The target is a DUF1659 domain-containing protein from Lachnotalea sp. AF33-28.

Target sequence: MKCAGKRRGWGRKMNKNHLIGTKELTYDNAHKMKLEYFLISEDRERTRSLYGIRIRKTVDARQVETETTPALSASRDFVEQMIYKLMVNTVTPITLYEVVDDLIG

Starting nanobody, numbered sequentially like the target: QVQLQESGGGLVQPGGSLRLSCAASGSDFSKYIFGWYRQPPGKQREWVATINGDGDTVYADSVKGRFAISRDNAKNTVYLQMNDLKPEDTAVYYCNAFLGRASSWGQGTQVTVSS

Structure prediction before any mutation:
């Protein structure tokens, strides 16, 4: 179970970004939004890796907005399954923390 | 709690098609997020596709354009239409349902694409 109430930070540099999936949407019949969903892993010289989530938003090939969670779990499978839920519900960087908090409770 | 039963698996030649069904019993079907996963021989289970209550879908890159997940809320059933099947699609296919933190899995159905 993840540690509630204490943020486990990534350093300024992420160890690995693993792209899980991409969602492209056209809205207002004029703008193209691209959402990229990443699994972030921290491979410190510890016995286990920790995993989190990053979402990157691009609008009309520009306007990059990015949000990254802290480390959420040592279970890769748990975090990946969370990402699939975020993707299907079109979660964006702005709402990422709110939705993740609801999922982990 | 939802109970899931997969069906529709079988033996098919490369390039062929199959439609998998996942019958769900229990209440609140329309609120669940459903997914299809598969476990190829000797490999770990991998994600295939997900569908939410509004019918929005997302797919793994390996199946985009070939597979289609859908749901029929009146029949409490989720489908996976698999077209242009390849030997690497050979796996046990599992249906999965999510509501909040709750997760349920079916028993799986075997799909074999002959070489």
């Amino acid at each position: 179970m993840k540690c509630a109430g204490k943020r486990r930070g990534w350093g300024r540099k992420m160890n690995k970004n693993h792209l899980i999936g991409t969602k492209e949407l056209t809205y207002d019949n004029a703008h193209k939004m691209k959402l990229e969903y990443f699994l972030i892993s921290e491979d410190r010289e510890r016995t286990r890796s920790l995993y989190g989530i990053r979402i990157r938003k691009t609008v009309d090939a520009r306007q990059v907005e990015t949000e990254t969670t802290p480390a959420l779990s040592a279970s890769r499978d748990f975090v990946e399954q969370m990402i699939y839920k975020l993707m299907v519900n079109t979660v964006t960087p702005i709402t990422l923390y709110e939705v993740v908090d609801d999922l982990i409770g | 709690q939802v109970q899931l039963q997969e069906s529709g698996g079988g033996l098919v030649q490369p390039g062929g098609s199959l439609r998998l069904s996942c019958a769900a019993s229990g209440s609140d079907f329309s609120k669940y997020i459903f997914g299809w996963y598969r476990q190829p021989p000797g490999k770990q289970r991998e994600w295939v596709a997900t569908i939410n209550g509004d019918g929005d879908t997302v797919y793994a890159d390996s199946v985009k354009g070939r597979f289609a997940i859908s749901r029929d809320n009146a029949k409490n059933t989720v489908y996976l239409q698999m077209n242009d099947l390849k030997p690497e699609d050979t796996a046990v296919y599992y249906c999965n349902a999510f509501l909040g933190r709750a997760s349920s899995w079916g028993q799986g159905t075997q799909v074999t694409v002959s070489s």

All structures and binding effects described here are computed, and none has been measured.

## Mutant 1: N52R

The predicted effect of N52R is much weaker binding. In the starting design, our first baseline, CDR2 residue N52 rests against target V88 and hydrogen-bonds to its backbone and to target N89. Arginine yields no reliable model of the complex, perhaps because it is too long for these close polar contacts.

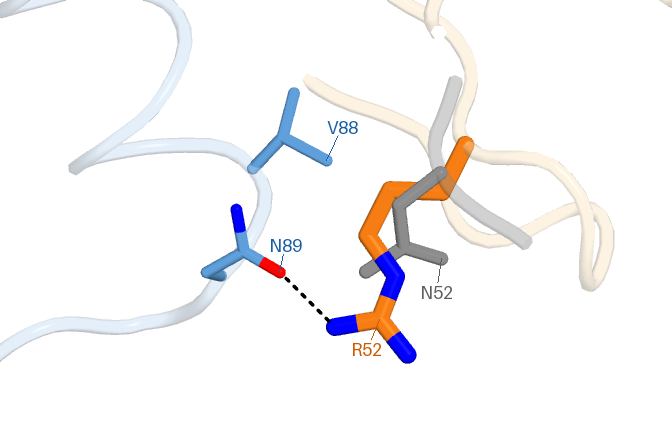
N52R near target V88 and N89, with the old side chain gray, the new one orange and target residues blue. The close-ups each come from a single predicted structure, whose polar contacts are dashed; the description keeps to bonds found in a majority of the models.

## Mutant 2: T50M, D56L

T50M with D56L is predicted to weaken binding greatly. In the baseline's CDR2, T50 lies against target V88 and D56 grazes it. Greasier side chains might seem to suit a valine, but the mutant finds no dependable placement, and either edit could be responsible.

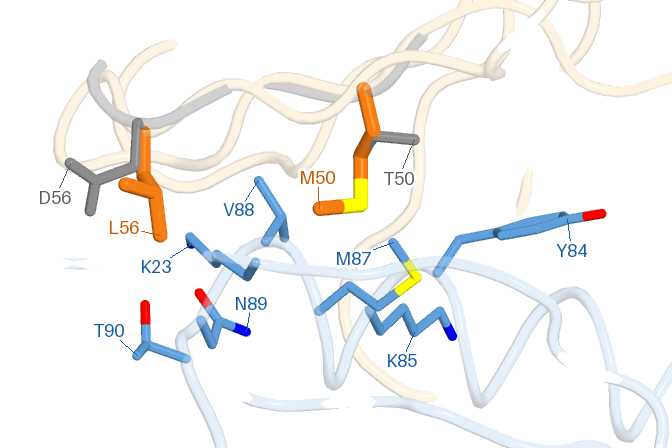
T50M and D56L overlaid on the baseline pose, near target M87, V88 and N89.

## Mutant 3: I33V, V58I

With I33V and V58I installed, the nanobody is expected to bind better. CDR1 position 33 trades glancing contacts with target V88 and N89 for packing against K85. CDR2 position 58 keeps target M87 and V88 and exchanges K23 for Y84, a nonpolar setting suited to isoleucine.

Elsewhere, binder F98 gains target F78 and M82, and binder S103 hydrogen-bonds to target Q81, although binder N52 loses its backbone bond. Both edits enter the baseline.

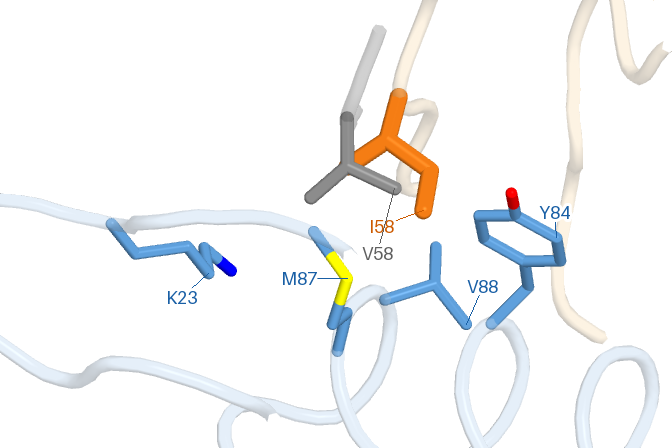
V58I among target K23, Y84, M87 and V88.

## Mutant 4: V33P, N96V, F98I, G100N

At a glance, V33P, N96V, F98I and G100N seem very harmful to predicted binding. In the baseline, V33 meets target K85, while in CDR3, N96 hydrogen-bonds to target Q81, F98 covers F78, Q81, M82 and K85, and G100 makes only light contact. The mutant cannot be placed reliably. Losing the amide or the ring, or restricting the loops, could each contribute.

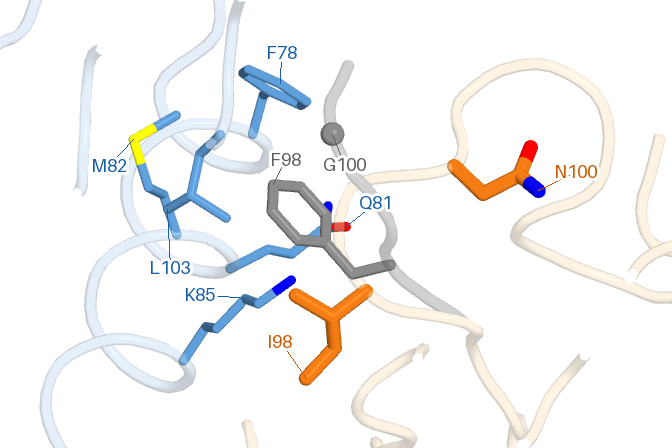
F98I and G100N overlaid on the baseline pose, near target F78, Q81, M82 and K85.

## Mutant 5: V33I, I58V, L99F, A102R

V33I, I58V, L99F and A102R are predicted to make a poorer binder than the baseline. Positions 33 and 58 return to their starting contacts, and neither new CDR3 side chain holds onto the target. Binder N52 regains its backbone bond, but F98 leaves target F78 and Q81, and framework R45 loses a salt bridge to target D77. Undoing mutant 3 plausibly explains the decline.

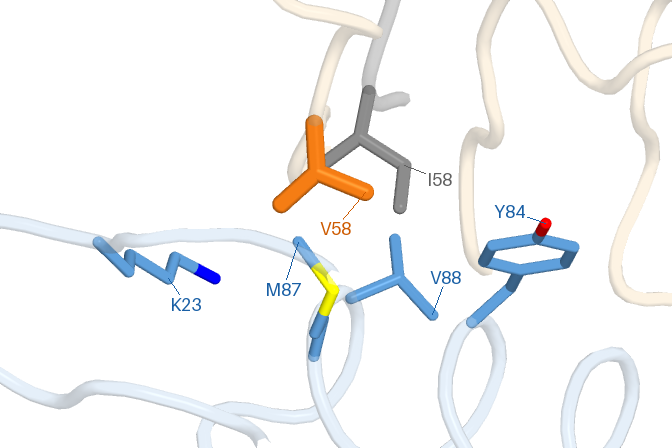
I58V among target K23, Y84, M87 and V88.

## Mutant 6: L99F, R101G

The expected effect of L99F with R101G is neither stronger nor weaker binding. Position 99 only brushes target K85 either way. CDR3 position 101 gives up packing on target I104 for a backbone-to-backbone hydrogen bond with L103, apparently an even trade. The baseline stands.

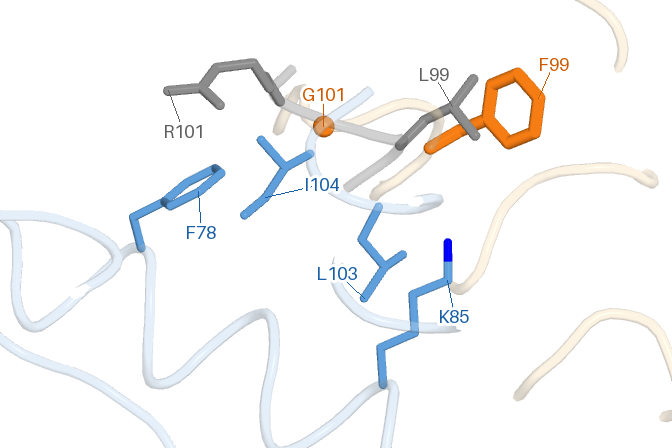
L99F and R101G near target F78, K85, L103 and I104.

## Mutant 7: I58V, F98Q

I58V with F98Q is predicted to leave binding about unchanged. V58 swaps target Y84 for K23, and Q98 merely skims target Q81 and K85 where phenylalanine packed broadly. The contacts do not explain why this costs so little. Neither edit is kept.

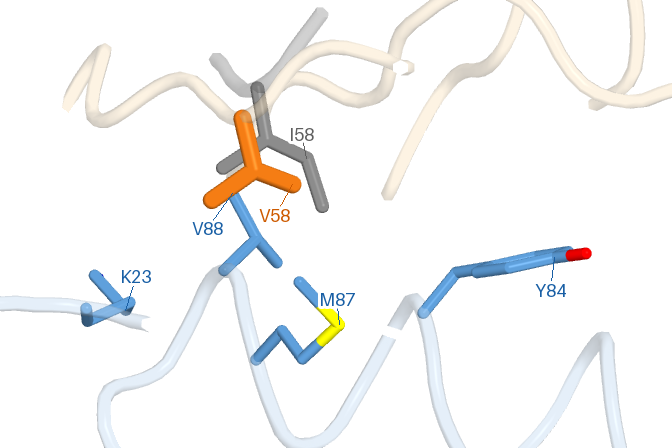
I58V beside target K23, Y84, M87 and V88.

## Mutant 8: N52Q, L99G

With N52Q and L99G installed, the nanobody is expected to bind far worse, and no credible complex emerges. Baseline N52 packs against target V88 and hydrogen-bonds to N89, whereas L99 hardly reaches K85. The longer amide is thus the main suspect, though glycine may also loosen CDR3.

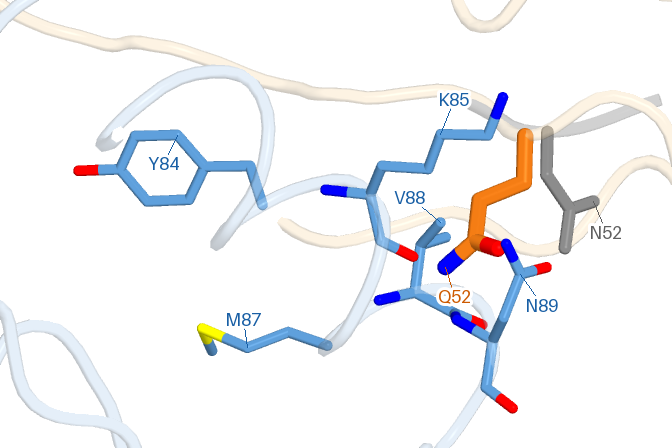
N52Q overlaid on the baseline pose, near target V88 and N89.

## Mutant 9: F98Y, S103D

F98Y with S103D seems to hurt predicted binding severely. Y98 keeps target K85 and packs against L103, hydrogen-bonding to its backbone, but leaves F78, Q81 and M82. Binder D103 loses serine's bond to target Q81. The nanobody shifts, parting V33 from target K85 and R101 from I104. One new hydrogen bond apparently cannot repay these losses.

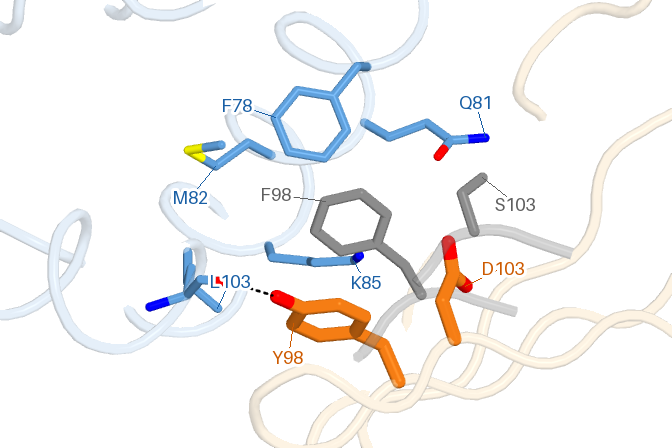
F98Y and S103D near target F78, Q81, M82, K85 and L103.

## Mutant 10: G53S

The G53S mutant is expected to bind on par with the baseline. Neither residue at this CDR2 position makes lasting contact with the target, so the hydroxyl has no evident partner there. The edit is not kept.

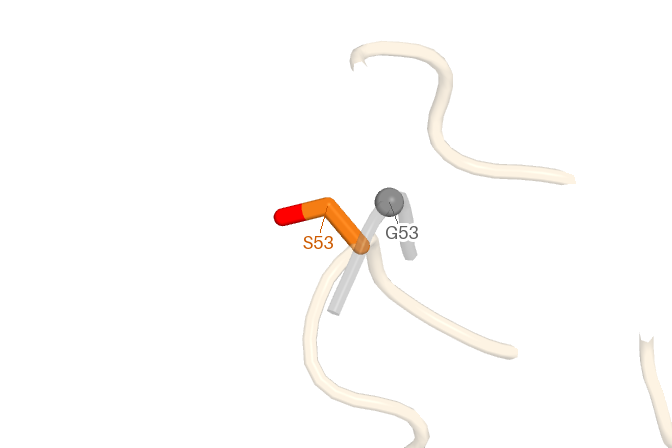
G53S, with no target residue close enough to draw.

## Mutant 11: F34E

The predicted effect of F34E is stronger binding. In CDR1, F34 has no steady contact, while E34 just reaches target K85. Opposite charges may help, though no salt bridge appears.

The benefit could also be indirect: binder N52 recovers its bond to the target V88 backbone, F98 gains target L103, and framework W105 packs against target Q81. Although the R45 salt bridge is lost, E34 joins the baseline.

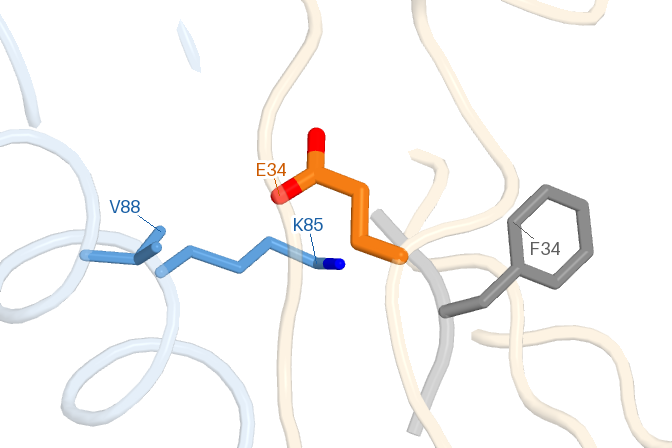
F34E near target K85 and V88.

## Mutant 12: R101G

R101G is predicted to make little difference to binding. R101 now only grazes target F78, L103 and I104. Glycine again bonds to the L103 backbone, but binder N52 loses its bond to the target V88 backbone, which may cancel the gain. The baseline is unchanged.

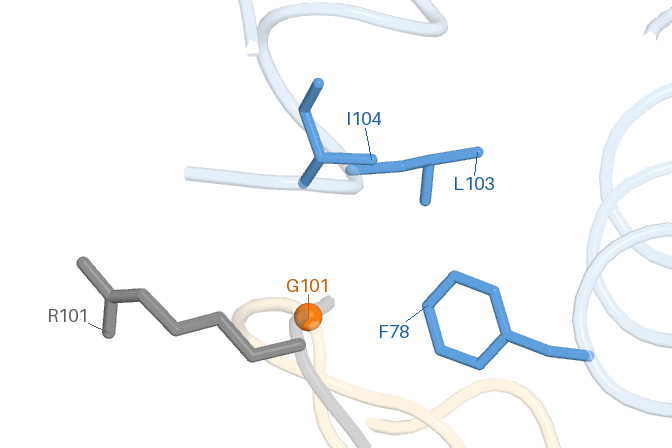
R101G near target F78, L103 and I104.

## Mutant 13: N52Q

With N52Q alone, the nanobody is expected to be a far inferior binder, with no trustworthy pose. Glutamine offers the same amide as asparagine, one carbon farther out. This suggests that the hydrogen bonds to target N89 and the V88 backbone depend on exact reach.

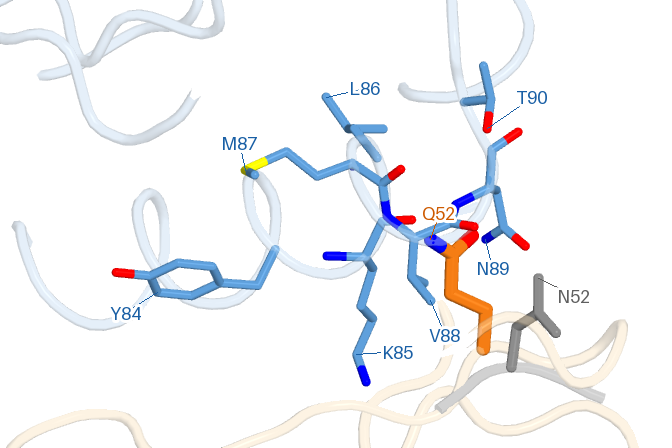
N52Q overlaid on the baseline pose, near target M87, V88, N89 and T90.

## Mutant 14: I58W

I58W appears to hurt predicted binding badly. Isoleucine fits against target Y84, M87 and V88, whereas tryptophan gives no convincing complex. This patch accommodates valine and isoleucine but probably lacks room for an indole.

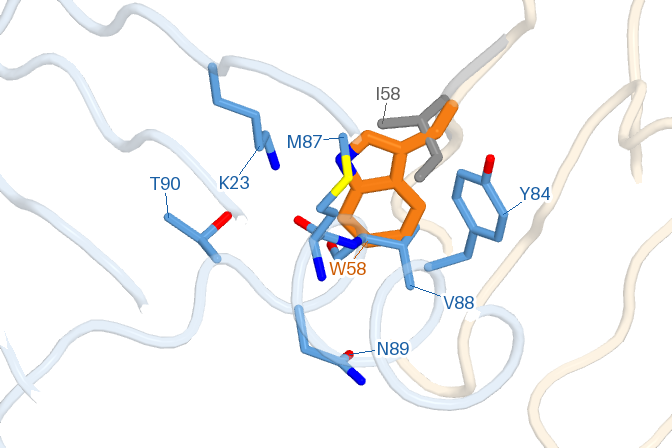
I58W overlaid on the baseline pose, near target Y84, M87 and V88.

## Mutant 15: R101K

R101K is about a match for the baseline in predicted binding. Lysine keeps the charge and the faint contacts with target F78 and I104, dropping only a light touch on L103. Neither long side chain seems to contribute much, and the edit is set aside.

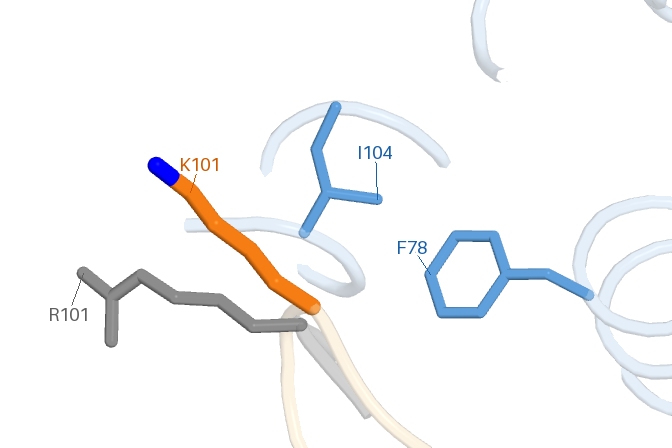
R101K near target F78 and I104.

## Mutant 16: Y32H, G53S, F98W, R101G

The computed effect of Y32H, G53S, F98W and R101G is stronger binding. Positions 32 and 53 stay clear of the target. W98 retains phenylalanine's packing on target F78, Q81, M82, K85 and L103, and adds a hydrogen bond to the L103 backbone, presumably through its ring NH. G101 replaces arginine's light contacts with its own bond to that backbone, while binder N96 loses its bond to target Q81.

G53S and R101G each looked neutral alone, which makes tryptophan an attractive explanation, but it is not tested separately. All four edits enter the baseline.

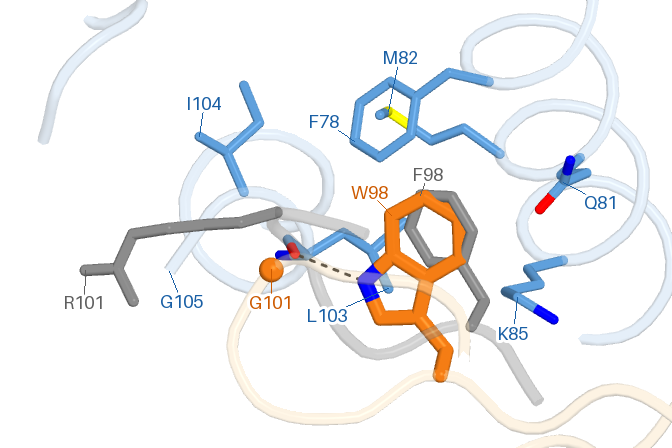
F98W and R101G near target F78, Q81, M82, K85 and L103.

## Mutant 17: I51Y, N52S, W98V, S103R

I51Y, N52S, W98V and S103R are predicted to weaken binding greatly, leaving no dependable pose. Baseline I51 only skims target V88, but the other edits replace N52's hydrogen-bonding amide, W98's broad ring and S103's hydroxyl bond to target Q81. Blame cannot be apportioned among them.

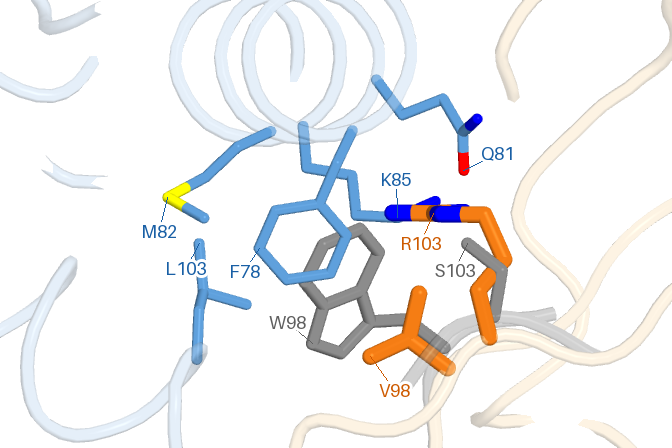
W98V and S103R overlaid on the baseline pose, near target F78, Q81, M82 and L103.

## Mutant 18: V33I, I58V, W98F, G101R

With V33I, I58V, W98F and G101R restoring four starting residues, binding is expected to be much poorer. I33 gains packing on target K85, and R101 packs against I104 and bonds to its backbone. However, V58 loses target Y84, F98 lacks M82 and L103, and binder W105 leaves target Q81. Both hydrogen bonds to target L103 vanish, suggesting that contact with I104 is a poor substitute here.

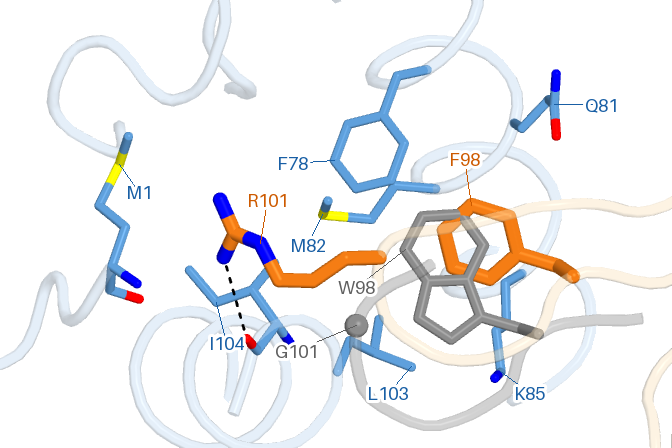
W98F and G101R near target F78, M82, L103 and I104.

## Mutant 19: W98Y, A102E

W98Y with A102E seems to hurt predicted binding greatly. Tyrosine keeps target F78, K85, L103 and the backbone hydrogen bond, but loses Q81 and M82. Position 102 barely reaches target F78 either way. As in mutant 9, tyrosine covers less of the target and comes with a new acidic residue, so the two causes cannot be separated.

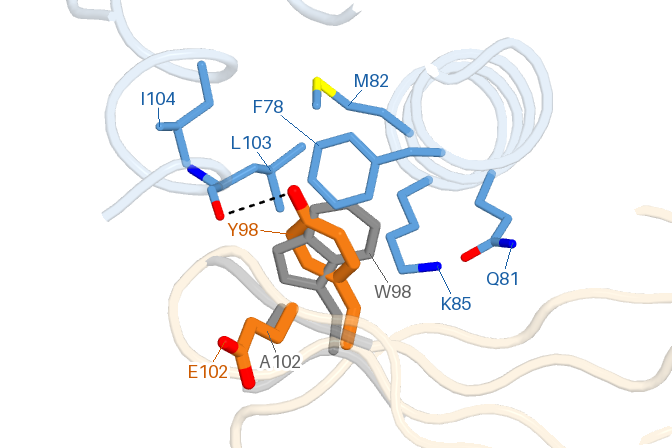
W98Y and A102E near target F78, Q81, M82, K85 and L103.

## What the target wants

The best design is mutant 16, which carries Y32H, I33V, F34E, G53S, V58I, F98W and R101G and is predicted to bind far better than the starting nanobody.

Final sequence: QVQLQESGGGLVQPGGSLRLSCAASGSDFSKHVEGWYRQPPGKQREWVATINSDGDTIYADSVKGRFAISRDNAKNTVYLQMNDLKPEDTAVYYCNAWLGGASSWGQGTQVTVSS

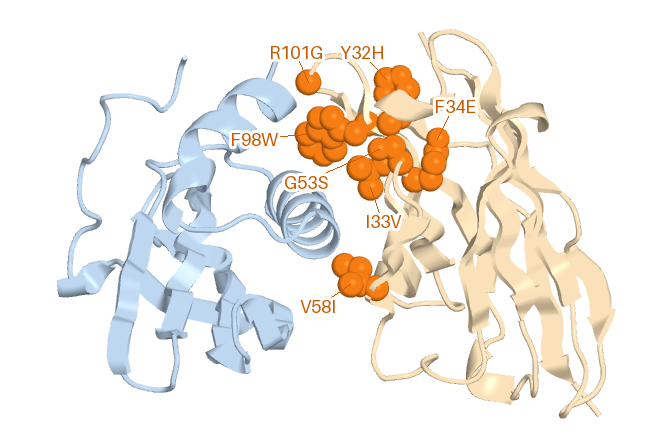
The final complex, with the target pale blue, the binder pale orange and side chains that differ from the start as orange spheres.

The predictions favor two groups of contacts on the target's helices. Around target V88, CDR2 does best with compact side chains: threonine at 50, asparagine at 52 to bond with N89 and the V88 backbone, and isoleucine at 58 to cover Y84, M87 and V88.

In CDR3, they favor tryptophan at 98, spanning target F78, Q81, M82, K85 and L103, together with glycine at 101, so that both bond to the L103 backbone. Binder S103 supplies a small hydrogen-bonding group for target Q81. The framework adds aromatic packing, with Y37 and W105 on target Q81 and W47 on Y84, while R45 again pairs with target D77. In CDR1, glutamate is preferred to phenylalanine at 34, near target K85.

The predictions argue most clearly against a longer side chain at binder position 52 and a bulky ring at 58. They also disfavor T50M with D56L, and tyrosine at 98 combined with an acidic residue at 102 or 103, although those edits are judged only in pairs.